Nanobody mutations against a DUF2007 domain-containing protein

The target was a DUF2007 domain-containing protein from Alphaproteobacteria.

Target sequence: MIAIIKTNNPVTMSFARSVLQDSDIGFFMADVNASILEGSVGAILIRLMIIDEDEADARKALIAAGLEKELEPPSK

Starting nanobody: QVQLQESGGGLVQAGGSLRLSCAASGSTSGLGRMGWYRQAPGKQRELVAHSRLTMPPRYADSVKGRFTISRDNAKNTVYLQMNSLKPEDTAVYYCNARVRLGEGIFEEYWGQGTQVTVSS

Computed backbone of the complex, before any changes:
């Protein structure tokens, strides 16, 4: 499992999920609590998780949908 | 349960053409993406093409302009037209399908494979 997008923007997350669904790419969402990472009050980021095998297809679909700037760095 | 049945493989001369078919049967409600992968001896399985319901088809760079994927949704069948075949296209070709079970949830199915052999 890898995180393809991490965001606290619900519009971005909703759009990314619809792009993945239309491409028949499986996903689920996991939280990242910023206060755990830094010990401060912070935003909760949501991770959009996919299987590793789908990374290339997911990146292509999300780039084509205009979400390139939202993508996490490639896992390889 | 979905069953995938490939057909159309065989032996062909370089420069020739073949058309692969894959028919899905069984519980095909929610059938989404269908496509083709291939595996040559000693190599990793690689994507050839995906046919998607609402998106344009996707092709591997190595087959663009030579292979065309098409789909008959009434028959739950995907086709791969392979033109200008090269010896490098020799592989077992596998049909693949994803069935939508819910948001972000799919079940994946594979065919048994069909041999394509391109002689020089």
């Amino acid at each position: 499992m890898i995180a393809i997008i991490k965001t606290n923007n619900p519009v971005t997350m909703s759009f990314a999920r619809s792009v993945l669904q239309d491409s028949d790419i499986g996903f689920f969402m996991a939280d990242v609590n910023a206060s755990i990472l830094e010990g401060s009050v912070g935003a909760i980021l949501i991770r959009l998780m996919i299987i590793d095998e789908d990374e290339a297809d997911a990146r292509k679909a999300l780039i084509a949908a205009g979400l390139e700037k939202e993508l996490e760095p490639p896992s390889k | 349960q979905v069953q995938l049945q490939e057909s159309g493989g065989g032996l062909v001369q370089a420069g020739g053409s073949l058309r692969l078919s894959c028919a899905a049967s069984g519980s095909t409600s929610g059938l989404g993406r269908m496509g083709w992968y291939r595996q040559a001896p000693g190599k990793q399985r690689e994507l050839v093409a995906h046919s998607r319901l609402t998106m344009p088809p996707r092709y591997a760079d190595s087959v663009k302009g030579r292979f065309t994927i098409s789909r008959d949704n009434a028959k739950n069948t995907v086709y791969l037209q392979m033109n200008s075949l090269k010896p490098e296209d020799t592989a077992v070709y596998y049909c693949n399908a994803r069935v939508r079970l819910g948001e972000g949830i799919f079940e994946e199915y594979w065919g048994q494979g069909t041999q394509v052999t391109v002689s020089s």

All structures and outcomes here were computed, with each predicted complex judged at its interface, and none was measured.

Trial 1 made G102->P + F106->P in CDR3 of the starting nanobody, the initial reference. G102 had grazed target Q21, while F106 lay against target D24, I25 and G26. The pair was likely a large setback. No reliable binding pose emerged, perhaps because proline restricted the loop's backbone, though neither mutation could be blamed alone.

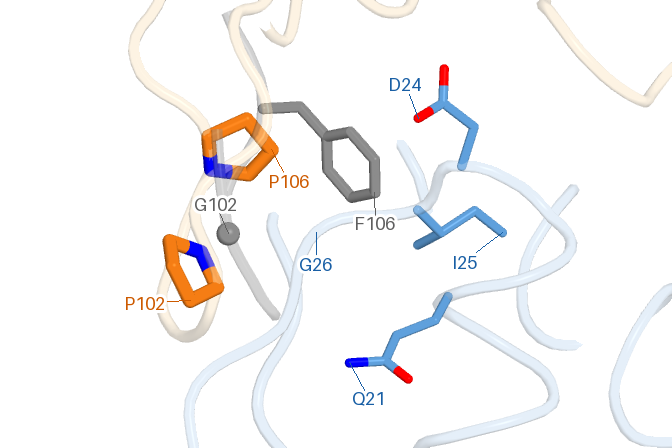
G102->P + F106->P near target Q21, D24, I25 and G26, with old side chains gray, new ones orange and target residues blue. Throughout, dashed lines are the polar contacts of just the one model drawn; the text counts only contacts that most of the models share.

Trial 2 made F106->R, replacing the ring that covered target D24, I25 and G26. The modelled interaction lost strength against the reference. R106 touched target G26 and formed a salt bridge with target D54. Other binder residues gained polar contacts with target E53 and D57, but binder R33 and R100 lost their bridges to target D57 and D24, respectively. The new pairings apparently did not repay the lost packing and bridges.

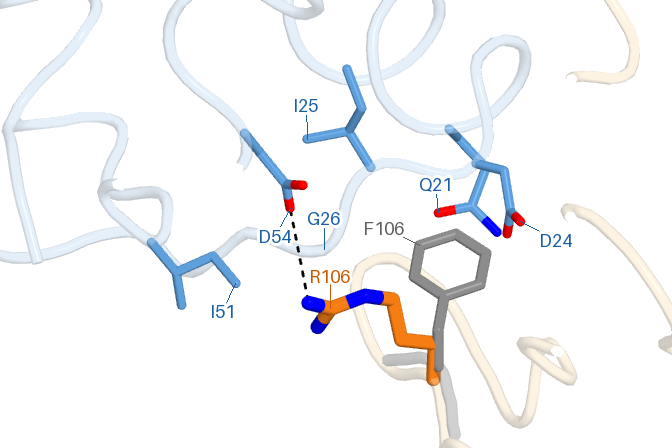
F106->R beside target D24, I25, G26 and D54.

Trial 3 made T54->K + R98->Y. Binder T54 in CDR2 had only brushed target D22, whereas R98 in CDR3 hydrogen-bonded to the backbone of target D24 and formed a salt bridge with target D54. Basically, the pair pushed predicted binding far downward. The nanobody could not be placed with confidence, and the loss of the well-connected arginine seemed the likelier cause.

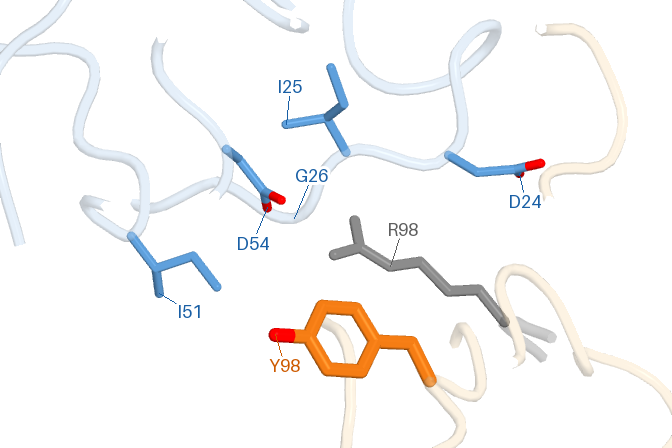
R98->Y beside target D24, I25, G26 and D54.

Trial 4 made M55->F + R58->K in CDR2. M55 had scarcely reached target S23, and R58 had rested against target D57 in a salt bridge. What the pair produced was weaker predicted binding. The pose shifted, with F55 settling against target S23, D57, K60 and A61 while K58 found no stable partner. New salt bridges formed to target E53 and D57, but binder R33 lost its bridge to target D57 and binder R98 its bond to the target backbone. The extra packing may have come at the cost of the original alignment.

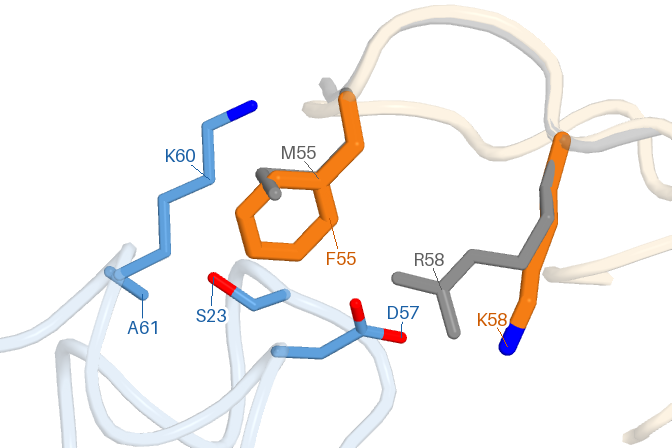
M55->F + R58->K near target S23, D57, K60 and A61, with the old binder overlaid on the new pose.

Trial 5 made G104->D in CDR3, where the glycine backbone had hydrogen-bonded to target Q21 and to the backbone of target F27. The variant was predicted to be a far worse binder than the reference. It had no dependable pose. Such close backbone pairing probably relied on glycine's small size or its unusual conformational freedom.

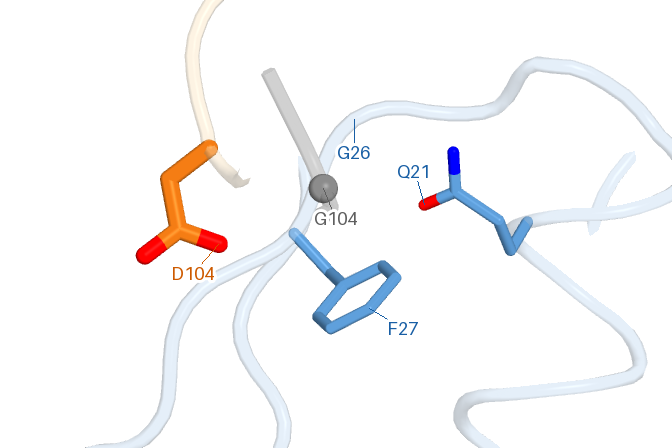
G104->D overlaid on the reference pose, near target Q21, G26 and F27.

Trial 6 made R98->H alone, replacing the arginine that linked target D24 and D54. This was likely a major setback. No trustworthy complex was obtained. Histidine is shorter and mostly neutral, so it presumably could not both reach the target backbone and pair with the acid.

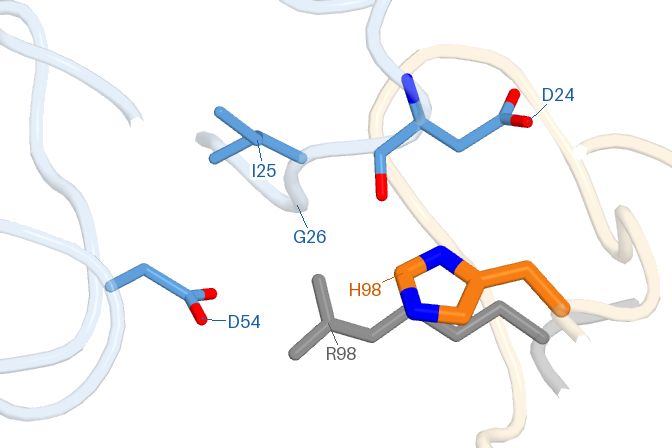
R98->H beside target D24, I25, G26 and D54.

Trial 7 made R98->T + G102->S, changing the partner of target D24 and D54 along with the glycine that skimmed target Q21. The computed interaction lost much of its strength against the reference. The pose was uncertain, plausibly because a short, neutral threonine could not do the arginine's work, although the serine's share was not separated.

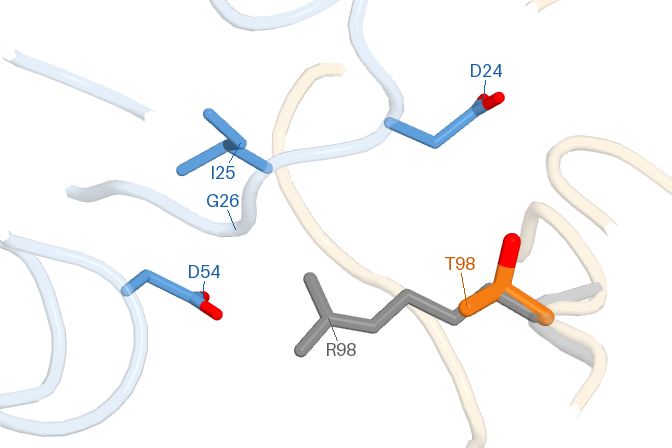
R98->T overlaid on the reference pose, near target D24, I25, G26 and D54.

Trial 8 made R33->D + G104->R. R33 in CDR1 had leaned on target D24, bonded to it through its own backbone, and formed a salt bridge with target D57. G104 had bonded to target Q21 and F27. In short, the pair drove expected binding sharply downward. No convincing pose was found. Either an acid facing the target's acids or bulk at the glycine could have been responsible.

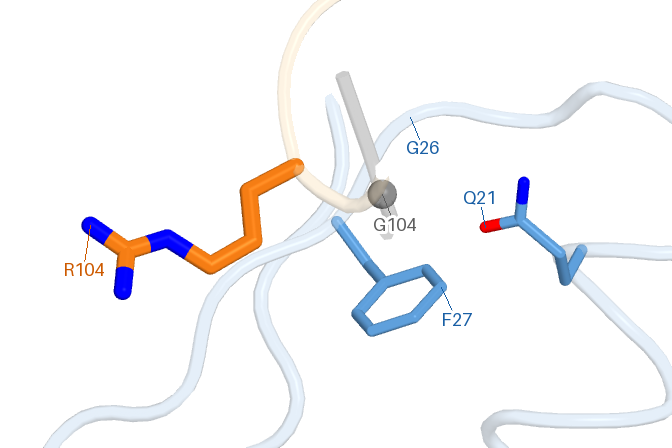
G104->R overlaid on the reference pose, near target Q21, G26 and F27.

Trial 9 made R98->Y + G104->F, putting aromatic rings at the positions that had held target D24 and D54, and target Q21 and F27, respectively. What this produced was much weaker modelled binding. The nanobody had no reliable placement, suggesting that added hydrophobic surface was a poor substitute for these specific polar contacts.

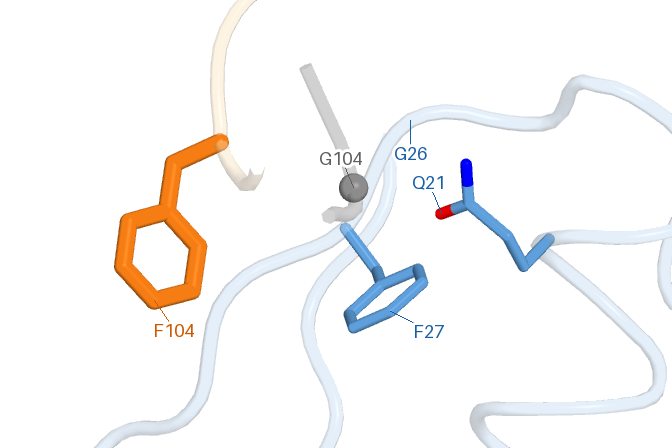
G104->F overlaid on the reference pose, near target Q21, G26 and F27.

Trial 10 made R98->K + R100->N in CDR3. R98 had engaged target D54 and the backbone of target D24, whose side chain paired with binder R100. The variant was a far poorer predicted binder than the reference. Its pose remained unresolved. Lysine kept the charge but lacked arginine's broad hydrogen-bonding group, and asparagine removed a charge outright, so either could have mattered.

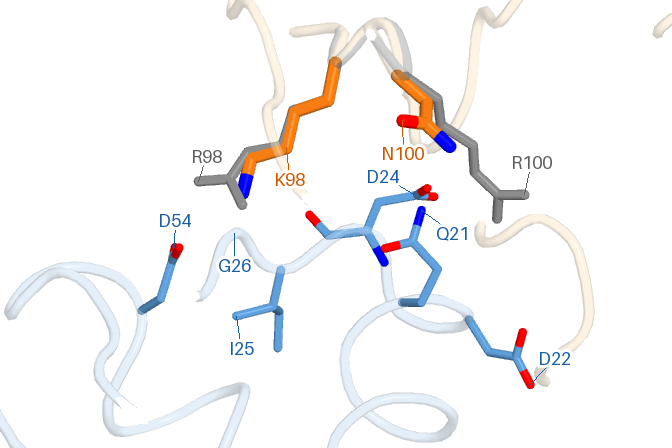
R98->K + R100->N overlaid on the reference pose, near target Q21, D22, D24 and D54.

Trial 11 made G104->L at the glycine bonded to target Q21 and F27. It was likely a severe setback. No confident arrangement emerged. Since leucine fared like aspartate despite its opposite chemistry, the trouble probably lay in having a side chain here at all.

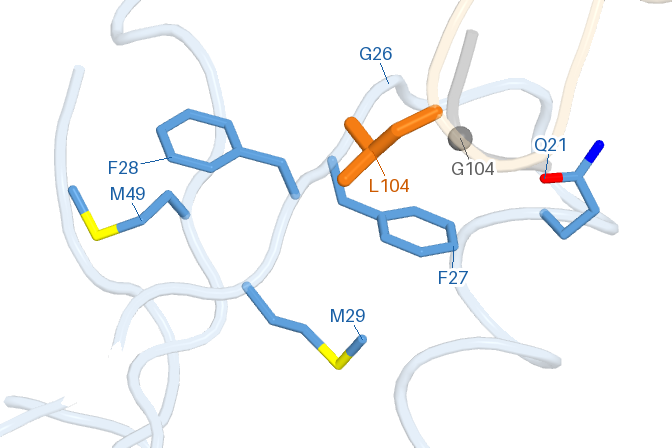
G104->L overlaid on the reference pose, near target Q21, F27, F28, M29 and M49.

Trial 12 made G104->R + F106->E. G104 had bonded to target Q21 and F27, and F106 had covered target D24 through G26. The predicted interaction fell far below the strength of the reference. There was no dependable pose. Losing the glycine may have been enough, and glutamate near target D24 and D54 could have added repulsion.

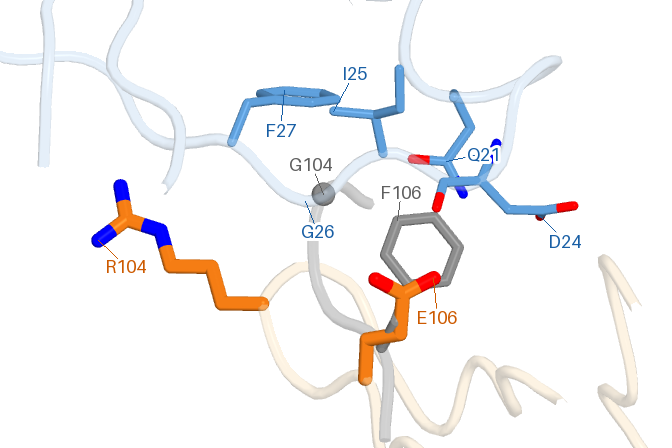
G104->R + F106->E overlaid on the reference pose, near target Q21, D24, I25, G26 and F27.

Trial 13 made G102->A at the glycine in glancing contact with target Q21. Basically, this moved predicted binding nowhere. A102 kept the same faint contact, and binder R100 came to rest against target Q21. Unlike G104, this binder glycine seemed peripheral, with room for a methyl group.

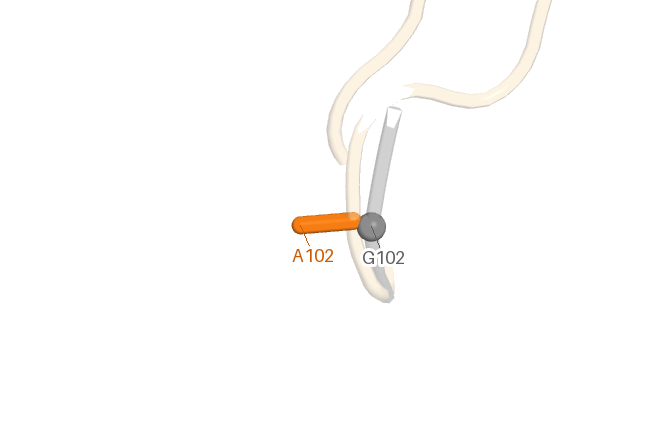
G102->A, with no target residue near enough to be drawn.

Trial 14 made H50->R in CDR2, where histidine had only just reached target D57. What it produced was essentially unaltered computed binding. R50 formed a salt bridge with target D57, and binder G102 and F106 gained contacts with target Q21. Binder R33 and R58 already paired with that aspartate, so another positive charge may have had little to add.

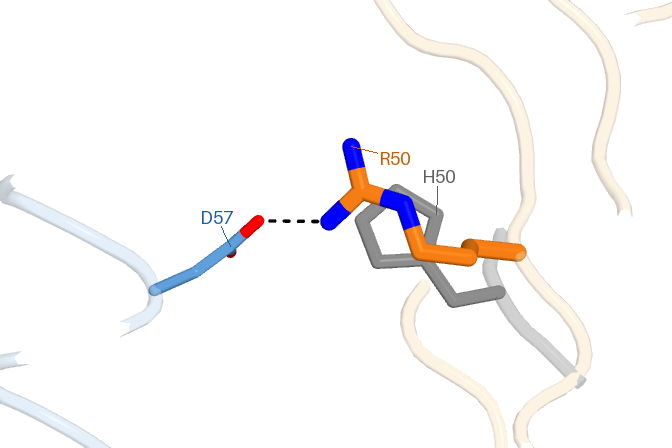
H50->R beside target D57.

Trial 15 made F106->V, shrinking the side chain that lay across target D24, I25 and G26. The variant was predicted to be about as good a binder as the reference. V106 still touched target D24 and G26, and binder R100 gained a hydrogen bond to the backbone of target D22. A smaller uncharged side chain apparently sufficed. The starting nanobody remained the reference, with no mutation carried forward so far.

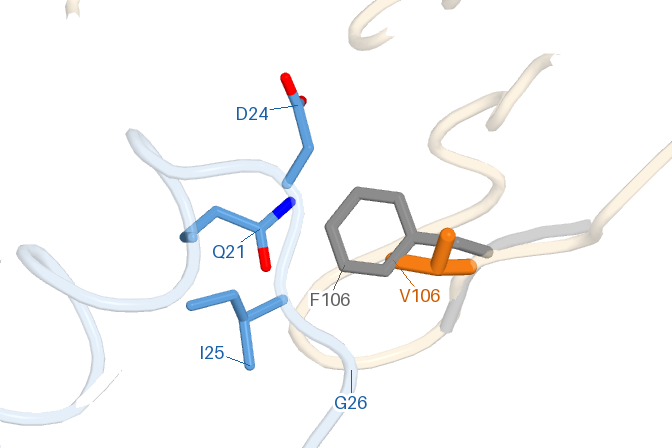
F106->V beside target Q21, D24, I25 and G26.

Trial 16 made R52->S in CDR2, where arginine had merely brushed target S23. This was likely an improvement, and the variant became the reference. S52 only grazed target D24, so the contacts did not explain the gain. Removing a long, little-used charged side chain may have eased crowding on an arginine-rich face.

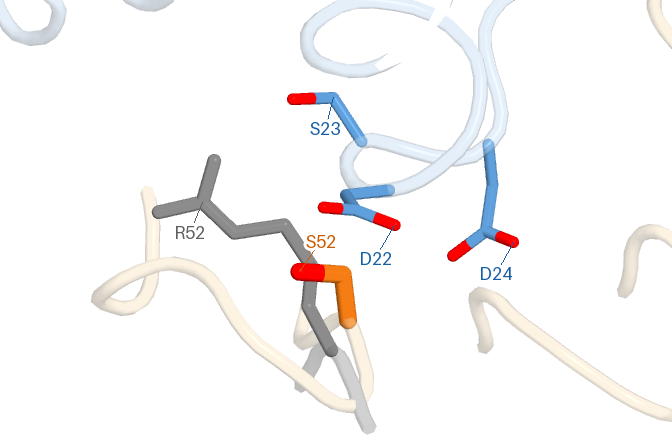
R52->S beside target D22, S23 and D24.

Trial 17 added S29->F + F106->Y to that reference. S29 in CDR1 had made no lasting target contact, and F106 lay on target D24, I25 and G26. The modelled interaction gained strength over the reference, and both mutations were kept. F29 also lacked a steady contact, while Y106 rested on target I25 and G26. Binder R33 gained a hydrogen bond to the backbone of target S23, framework R45 a salt bridge with target E53, and framework L47 packing against target D57. Binder M55 and R58 lost some packing. Tyrosine may have suited this polar patch by keeping the ring and adding a hydroxyl, but neither mutation was tested alone.

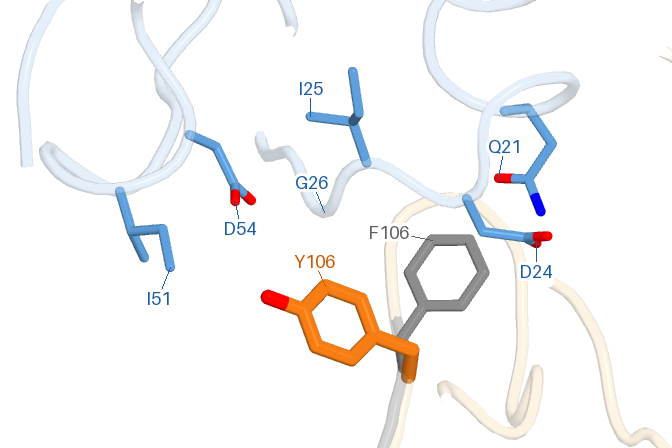
F106->Y beside target D24, I25, G26, I51 and D54.

Trial 18 made R58->N + R100->A on the updated reference. R58 had hydrogen-bonded to target S23, paired with target D57 and touched target A61. R100 had bonded to the backbone of target Q21 and lain against target D24 in a salt bridge. Basically, the pair pushed predicted binding steeply downward, and it was not kept. N58 made a hydrogen bond to target D57, A100 hardly reached target Q21, and the contacts just gained by binder R33, R45 and L47 disappeared. Removing both long, charged side chains probably loosened the wider interface, though their shares were unknown.

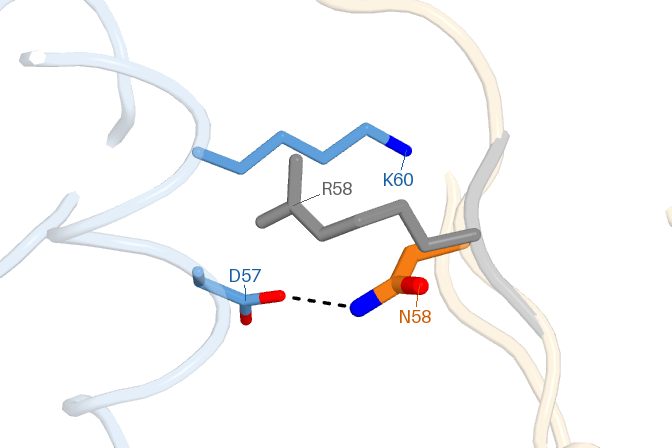
R58->N near target D57 and K60, with the old binder overlaid on the new pose.

The best design overall was that of trial 17, carrying S29->F + R52->S + F106->Y. It was predicted to bind far better than the start, with moderate confidence in the modelled interface.

Final sequence: QVQLQESGGGLVQAGGSLRLSCAASGSTFGLGRMGWYRQAPGKQRELVAHSSLTMPPRYADSVKGRFTISRDNAKNTVYLQMNSLKPEDTAVYYCNARVRLGEGIYEEYWGQGTQVTVSS

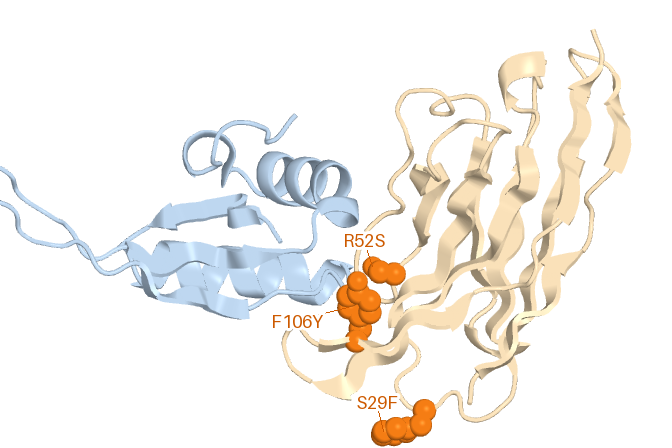
The whole final complex, with the target pale blue, the binder pale orange and the side chains of S29->F + R52->S + F106->Y as orange spheres.

The predictions favored a binder that met the target's acids with well-placed arginines: R33 and R58 at target D57, R98 at target D54 and the D24 backbone, and R100 at target D24. The evidence was clearest for R98, as the others were changed only in pairs. They also favored glycine at binder position 104, bonded to target Q21 and F27, and an uncharged packing side chain at 106 over the target loop around G26, where valine matched phenylalanine and the best design had tyrosine. A small serine was preferred to arginine at binder position 52. Around this core, binder E103, R45 and D61 formed salt bridges with target R17, E53 and K60, respectively, though these were never tested by mutation.

The predictions argued against replacing the core arginines, adding a side chain at binder position 104, placing a charge at 106, or putting prolines at both 102 and 106. Extra positive charge did not help merely because the target surface was acidic, since new salt bridges from binder positions 50 and 106 brought no predicted gain.